Scientist: The target is a hemerythrin-like domain-containing protein from Neisseriaceae: MINLLDTAAPSWDDPIEMLYACHGKVKKFCNQINKLPDYLQQNGCNDIAKQAITQICTYFNRAAPLHHEDEEQNFFPELVQFYPLAQPIISELENQHIDLHENWRLLNQQLSAVLQGERDALDSLLIQQFTQGYAKHIPQEEQLFEWGKQHIPAENLRKIGQMMAARRQ

The starting minibinder is: SLVELFARELREIRSEDSAEFILLVFKGAYESDWDYYFDDRDDFGGGDPDDFEEIIEAFEELLEALRRRR

The predicted pose of the binder on its target:
Amino acid sequence: MINLLDTAAPSWDDPIEMLYACHGKVKKFCNQINKLPDYLQQNGCNDIAKQAITQICTYFNRAAPLHHEDEEQNFFPELVQFYPLAQPIISELENQHIDLHENWRLLNQQLSAVLQGERDALDSLLIQQFTQGYAKHIPQEEQLFEWGKQHIPAENLRKIGQMMAARRQ
Amino acid sequence: SLVELFARELREIRSEDSAEFILLVFKGAYESDWDYYFDDRDDFGGGDPDDFEEIIEAFEELLEALRRRR
Repeated sequence: MINLLDTAAPSWDDPIEMLYACHGKVKKFCNQINKLPDYLQQNGCNDIAKQAITQICTYFNRAAPLHHEDEEQNFFPELVQFYPLAQPIISELENQHIDLHENWRLLNQQLSAVLQGERDALDSLLIQQFTQGYAKHIPQEEQLFEWGKQHIPAENLRKIGQMMAARRQ
Repeated sequence: SLVELFARELREIRSEDSAEFILLVFKGAYESDWDYYFDDRDDFGGGDPDDFEEIIEAFEELLEALRRRR
């Protein structure tokens, strides 16, 4: 039996691969968000739509903030210690986190309203702003993940992985 | 249960786009149970991994059948 992620799934012993895995989840849920308006138009807010909205909201309300905290509290500070040239890009990425959080707040309000039966449809411009915001953000961050692999010593990576794991407890 | 939900919806799928979306949601539920929602892989959200794979295969067969009708 093959589990979809188990045989290749990273652990907090490899925190950079865990950061990459989170970006995989963001891309997947952004794909669902992009398809959701047409699904709602064809099918209404049925039990599948409710499941999708619940998954999306759970991820972006709980997992995504933890991921941004992992970066801002642990990975970015460690990277800049060993590769100070990353600092201007880190500052830009942290500004982008502010915009992503605000765009999520707005989208979350609409998704919650659909789930409660208060809206029938979603604002396509808001969806575009949110999902394209991540599409632009992720490649810039993944360059920093590669710099982390190159410049952060293995012992330091293990230490921040332990901090990231503890944050979820 | 999620398996019962997705099995029920297999019988009601009318379009390829809707079937693809349902499959994406099913895979997302599986993955969320494993690395975030349940905190641990052994807390599988009440589903056997083999049951998820059977449902995925059924959806893929349905998608192929829908494509042949076009």

All structures and effects on binding here are computed predictions, not measurements.

How would changing the binder's R to N at position 8, V to F at 25 and Y to N at 30 affect the interaction? R8, in helix 1, forms a salt bridge with target D47. In helix 2, V25 sits against target Q51 and A52, while Y30 has no stable partner.

Colleague: It is predicted to weaken it, and no reliable pose emerges. Neutral asparagine cannot keep the salt bridge, and phenylalanine may be too large for valine's space.

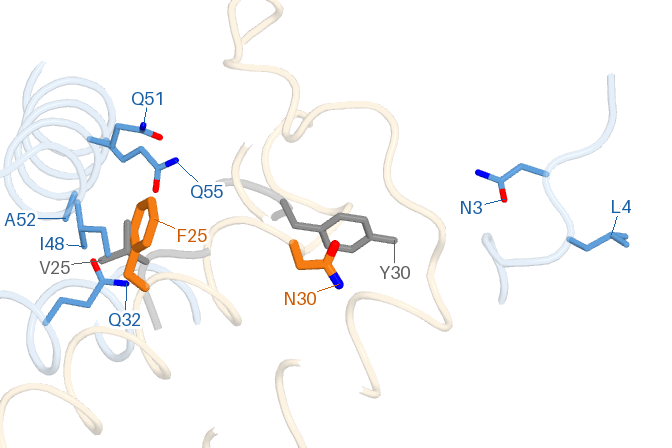
V to F at 25 and Y to N at 30, with target Q51, A52 and Q55; old side chains are gray, new ones orange and target residues blue. Dashes in these pictures mark polar contacts in a single prediction; a bond that most other predictions lack is treated as absent in the text.

Scientist: Does S to I at 18, with L to K at 24 and W to K at 34, improve or spoil binding? In helix 2, S18 hydrogen-bonds to target Q42 and N43, and L24 lies against target K35. W34, in helix 3, makes no lasting contact.

Colleague: It spoils predicted binding badly, leaving the pose uncertain. Isoleucine lacks serine's hydroxyl, and the new lysine at 24 may repel target K35.

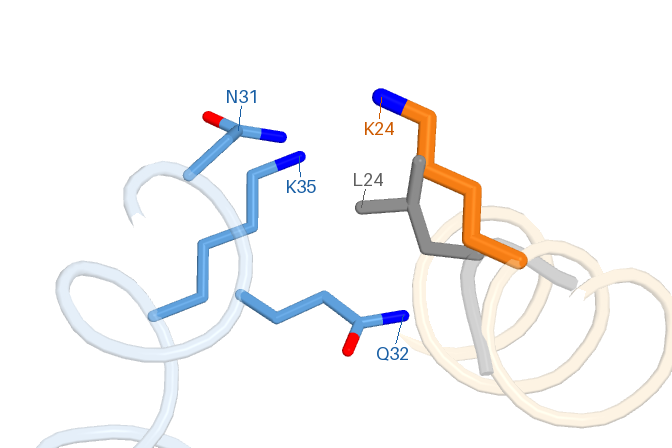
L to K at 24, with target N31, Q32 and K35.

Scientist: Does a design with E to D at 31, W to R at 34 and Y to A at 36 bind more poorly than the parent, the best so far? Loop residue E31 pairs with target K25 and K28; the other two have no steady partners.

Colleague: No, predicted binding is comparable. In a shifted pose, the shorter D31 keeps only the bridge to target K28. Binder R34 and A36 remain unengaged. The parent stays.

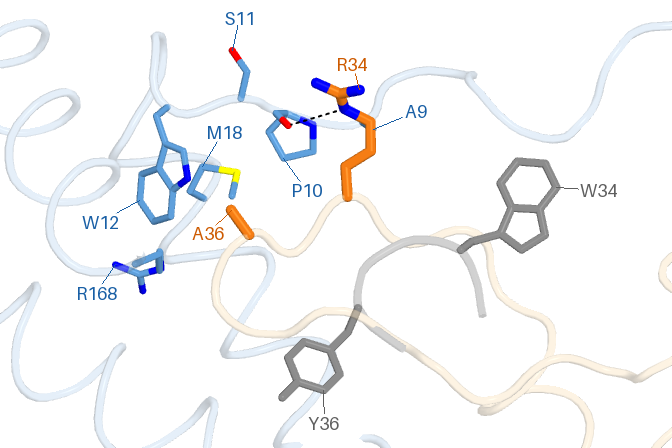
W to R at 34 and Y to A at 36, the old binder overlaid on the new pose, with target W12, M18 and R168.

Scientist: Do E to M at 9, I to G at 22 and D to Q at 39 gain or lose affinity? E9 in helix 1 and I22 in helix 2 both rest on target I48. Loop residue D39 has no regular contact.

Colleague: They bring a large predicted gain, making this the parent. Binder M9 covers target I48, G22 only grazes it, and Q39 hydrogen-bonds to the backbone of target R168. The pose shifts, bringing binder E12 against target N46 and D47. Methionine plausibly suits greasy isoleucine better than a charge does, though no substitution can be credited alone.

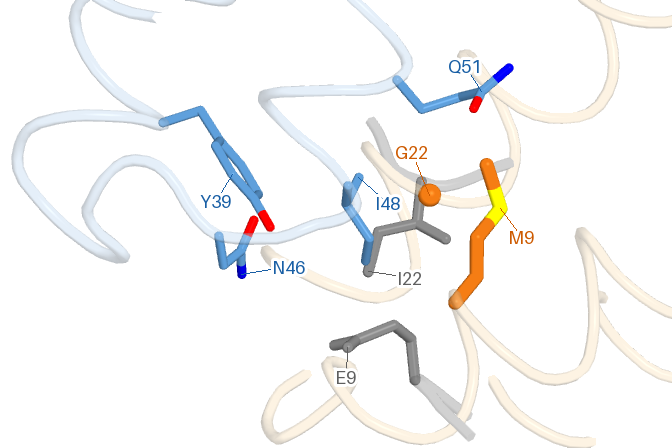
E to M at 9 and I to G at 22, with target Y39, N46 and I48.

Scientist: Where does E to P at 12, F to Y at 21 and G to P at 28 land? E12 touches target N46, D47 and I48. In helix 2, F21 nestles among target K35, L36, Y39, I48 and A52, and G28 brushes target F29, Q32 and Q55.

Colleague: Far below the parent in the predictions, without a dependable pose. Prolines can disrupt both helices, and tyrosine would push a hydroxyl into a largely nonpolar pocket.

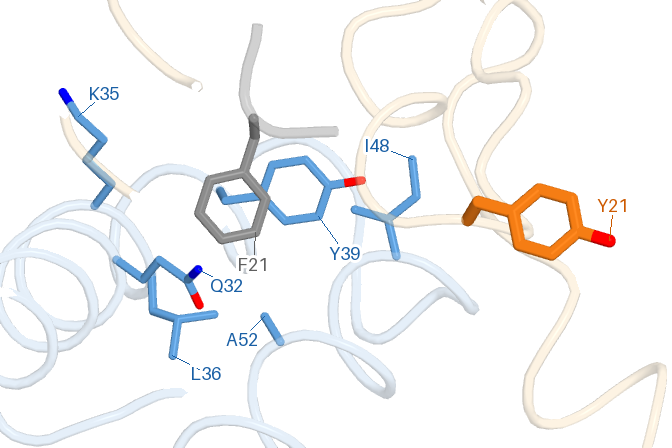
F to Y at 21, overlaid on the parent's pose, with target L36, Y39, I48 and A52.

Scientist: How would G to F at 22, V to F at 25 and A to L at 29 change things? Along helix 2, G22 skims target I48, V25 meets target Q51 and A52, and A29 skims target Q55.

Colleague: They would greatly weaken modelled binding, and no trustworthy pose is found. Enlarging three residues on this face probably crowds the helix off the target.

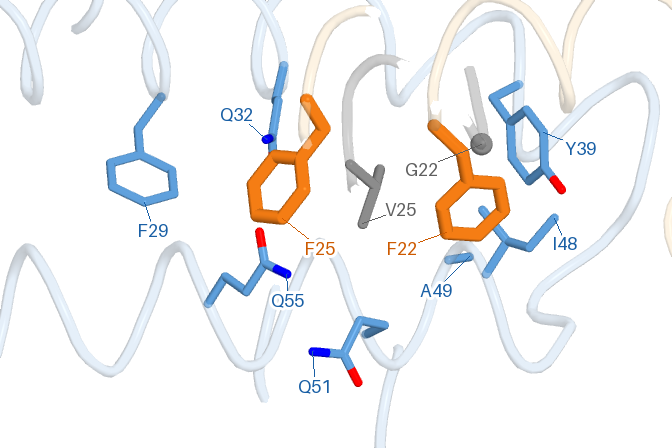
V to F at 25 and G to F at 22, overlaid on the parent's pose, with target I48, Q51 and Q55.

Scientist: Do F to M at 21, W to Y at 34 and Y to F at 36 help or harm? F21 fills its pocket, while in this parent W34 touches target K25 and Y36 target M18.

Colleague: Seemingly neither, by the predictions, so the parent stands. Binder M21 keeps the pocket contacts except target A52, Y34 loses its partner, and F36 stays on target M18. A flexible nonpolar chain can apparently replace the ring at 21.

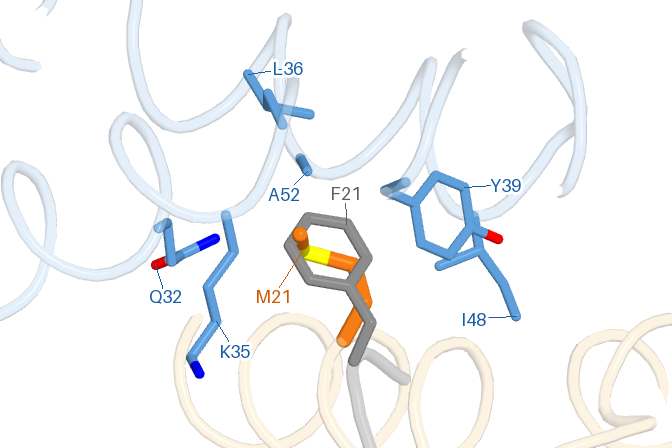
F to M at 21, with target K35, L36, Y39, I48 and A52.

Scientist: Is binding poorer with R to I at 11, D to E at 17 and Y to H at 37? R11 has no stable contact, D17 grazes target Y39 and Q42, and Y37, in helix 3, lies against target C22, A63 and R168.

Colleague: Yes, it is predicted to be much poorer. Binder H37 loses those contacts, I11 finds none, E17 only brushes target Q42, and the pose moves. The smaller, more polar histidine may be unable to fill tyrosine's place.

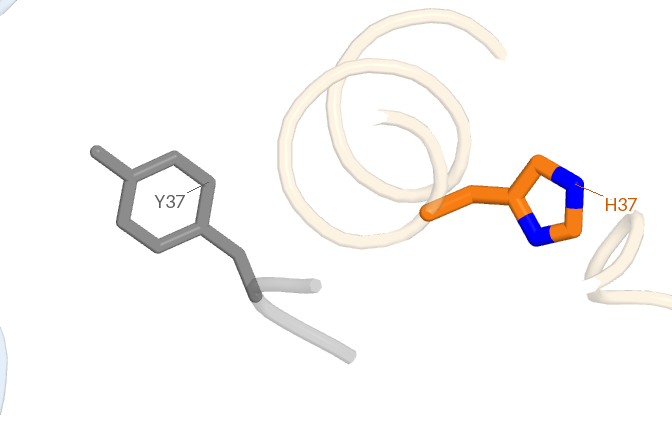
Y to H at 37, the old binder overlaid on the new pose, with no target residue near enough to draw.

Scientist: Is affinity gained or lost with L to I at 24, A to L at 29 and Y to W at 36? L24 touches target K35 and makes a backbone hydrogen bond to target Q32. A29 lightly meets target Q55, and Y36 rests on target M18.

Colleague: Predicted affinity is lost. Binder I24 contacts target Q32 and K35 without that bond, L29 adds little, and W36 reaches target A9, P10 and K25. The larger side chains may displace the binder, whose F44 leaves target Q55.

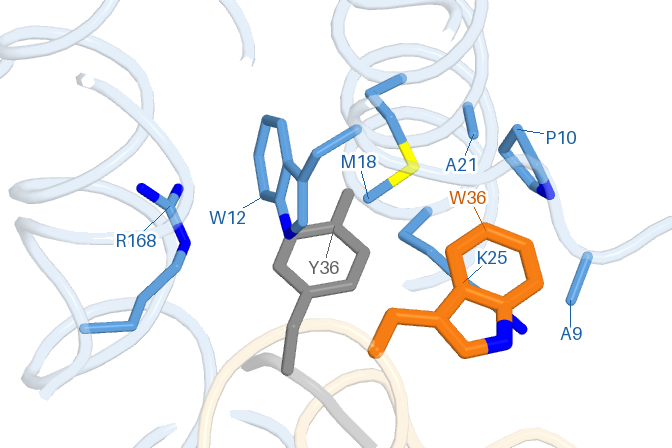
Y to W at 36, with target A9, P10, M18 and K25.

Scientist: Where does Y to F at 30, D to Y at 33 and D to N at 40 fall? Only loop residue D40 touches the target, faintly, at R62.

Colleague: Below the parent, as modelled. None of the new residues holds a contact, and the shifted binder loses those of L24 and F44. The local contacts don't explain why.

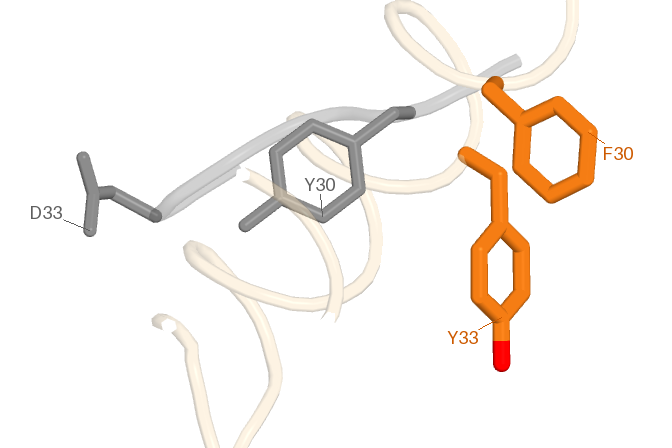
D to Y at 33 and Y to F at 30, the old binder overlaid on the new pose, with no target residue within drawing range.

Scientist: How would E to D at 12, F to R at 21 and G to F at 28 alter the interaction? E12 lies by target D47, a like charge, F21 occupies the pocket around target L36, and G28 just reaches target F29, Q32 and Q55.

Colleague: They are expected to weaken it severely, with no credible pose. Arginine would bury a charge near target K35, and a ring may not fit where glycine sits.

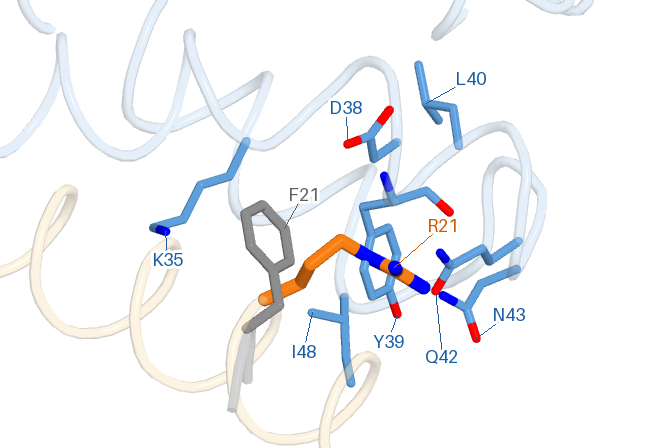
F to R at 21, overlaid on the parent's pose, with target K35, Y39 and I48.

Scientist: Do L to M at 5, E to D at 31 and A to R at 65 improve or spoil binding? L5, in helix 1, touches target Q51, E31 now bridges only to target K25, and A65, in helix 4, has no partner.

Colleague: They improve predicted binding, and this becomes the parent. Binder D31 pairs with both target K25 and K28, M5 moves onto target D47, and R65 stays free. Binder L2 and F6 regain contact, while E12 leaves the like charge of target D47. D31 came earlier without a gain, so the benefit may depend on the shifted pose or the other substitutions.

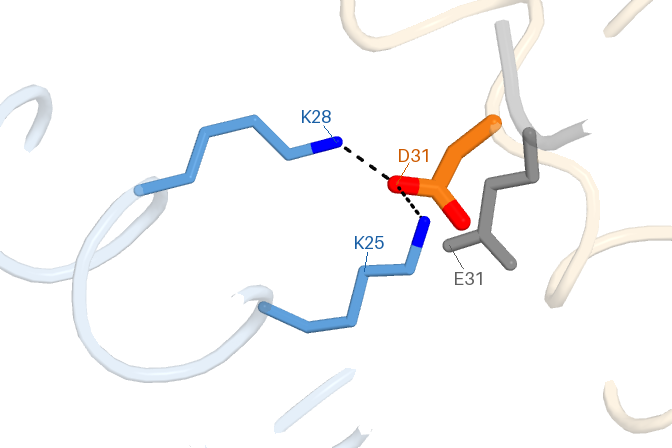
E to D at 31, with target K25 and K28.

Scientist: Does L to A at 24, W to R at 34 and F to Y at 59 bind more poorly? L24 touches target K35, and W34 now lies against target F29, Q55 and Y59. Binder F59, in helix 4, is unengaged.

Colleague: No, modelled binding is similar, and the parent is kept. Binder R34 loses tryptophan's contacts, A24 grazes target Q32, and the new tyrosine grazes target I48. Binder Y37 resettles against target W12, M18 and C22, perhaps compensating.

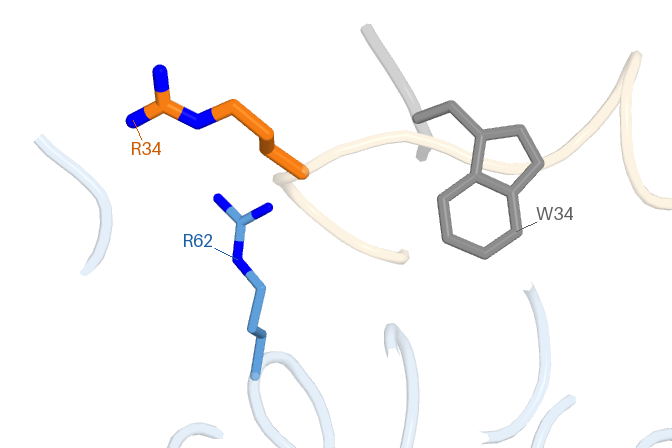
W to R at 34, the old binder overlaid on the new pose, with target R62.

Scientist: Do S to T at 18, D to E at 35 and Y to W at 36 gain or lose affinity? S18 hydrogen-bonds to target Q42 and N43. In helix 3, D35 has no partner and Y36 brushes target W12 and R168.

Colleague: They lose a great deal of predicted affinity. Binder T18 touches target Y39 and N43 without either hydrogen bond, E35 stays free, and W36 meets target M18. Helix 1 sheds several contacts. Threonine's extra methyl may misalign the hydroxyl.

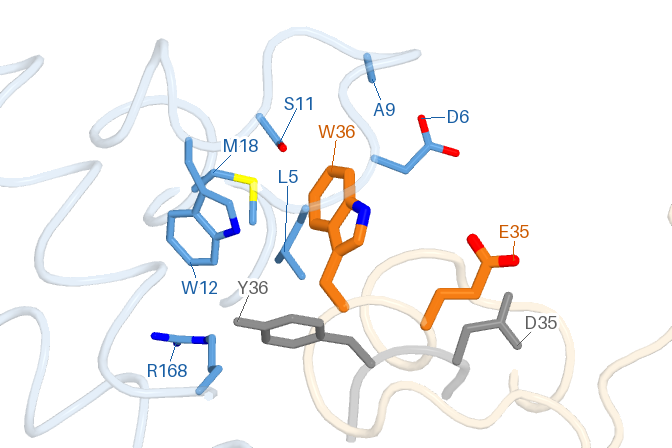
Y to W at 36 and D to E at 35, with target W12, M18 and R168.

Scientist: Where does D to W at 33, D to L at 35 and Q to E at 39 land? D33 touches target K25; the others have no lasting contact in this parent.

Colleague: Below the parent, in the predictions. Binder W33 spreads over target A9, A21, C22 and K25, while L35 and E39 remain free. Binder W34 loses target Q55, and D43 its backbone bond to target Q51. Removing an acid beside target K25 may cost more than the ring adds.

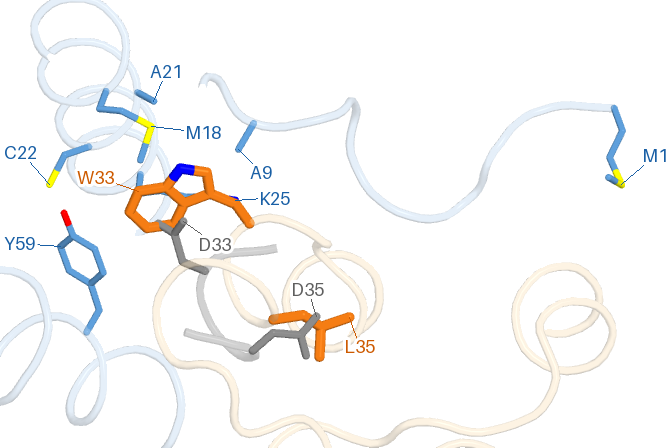
D to W at 33 and D to L at 35, with target A9, A21, C22 and K25.

Scientist: How would W to R at 34, D to E at 35 and Y to A at 36 affect binding? W34 rests on target F29, Q55 and Y59, D35 is free, and Y36 skims target W12 and R168.

Colleague: They would sharply weaken predicted binding. Binder R34 bridges to target D6, E35 touches target K25, and A36 grazes target M18, but helix 1 again sheds contacts. R34 and A36 were tolerated earlier, so suspicion falls on E35 or the combination.

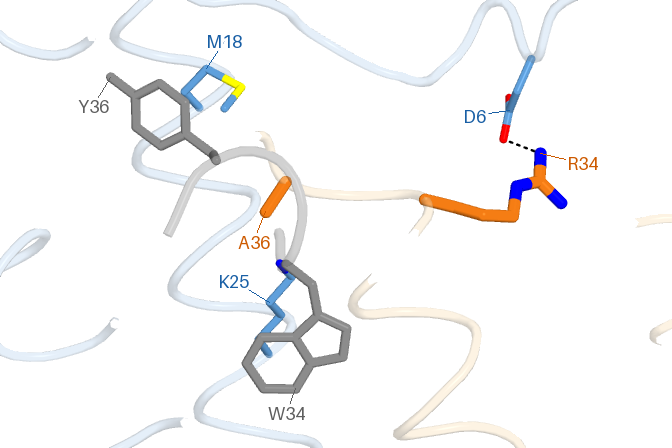
W to R at 34 and Y to A at 36, the old binder overlaid on the new pose, with target D6, M18 and K25.

Scientist: Do S to A at 18, V to F at 25 and Q to R at 39 help or harm? S18 bonds to target Q42 and N43, V25 fits against target I48, Q51 and A52, and Q39 is free.

Colleague: They harm predicted binding greatly, and the pose is unresolved. Alanine cannot make serine's side-chain hydrogen bonds, and every design with F25 lacks a reliable pose, suggesting crowding.

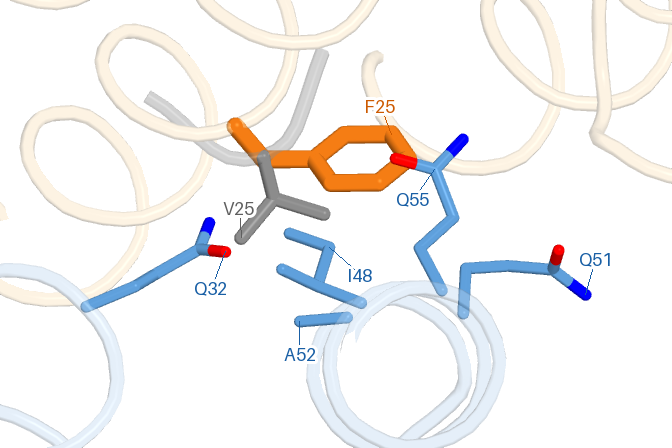
V to F at 25, with target I48, Q51 and A52.

Scientist: Which design is best overall, and what does this target want?

Colleague: The one carrying M5, M9, G22, D31, Q39 and R65, predicted to bind far better than the start, with a confident interface: SLVEMFARMLREIRSEDSAEFGLLVFKGAYDSDWDYYFQDRDDFGGGDPDDFEEIIEAFEELLERLRRRR

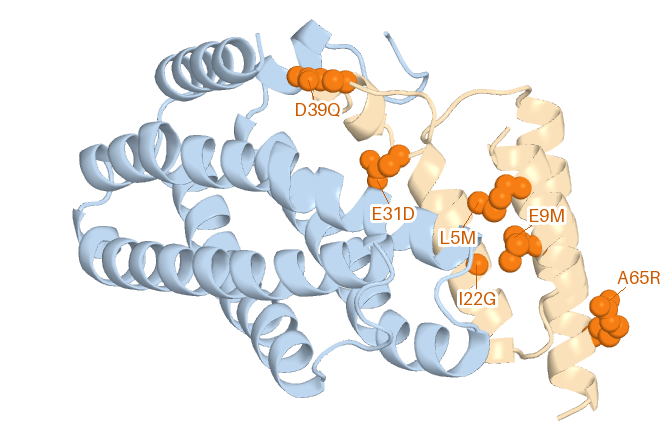
The final complex, target pale blue and binder pale orange, with side chains changed from the start as orange spheres.

Colleague: The predictions favor nonpolar cover for target I48 from binder F6, M9, F21 and V25. Position 21 suits phenylalanine or methionine, and 25 a compact side chain. Around that core, they favor binder S18 bonding to target Q42 and N43, R8 pairing with target D47, an acid at 31 facing target K25 and K28, and Y37 near target A63 and R168. Binder positions 24 and 34 are more forgiving.

Since substitutions came in groups, the cautions are inferences: avoid bulk at binder positions 22, 25 and 28, polar groups at 21, helix prolines and replacing S18. Extra contacts from tryptophan at 33 or 36 come with no predicted gain.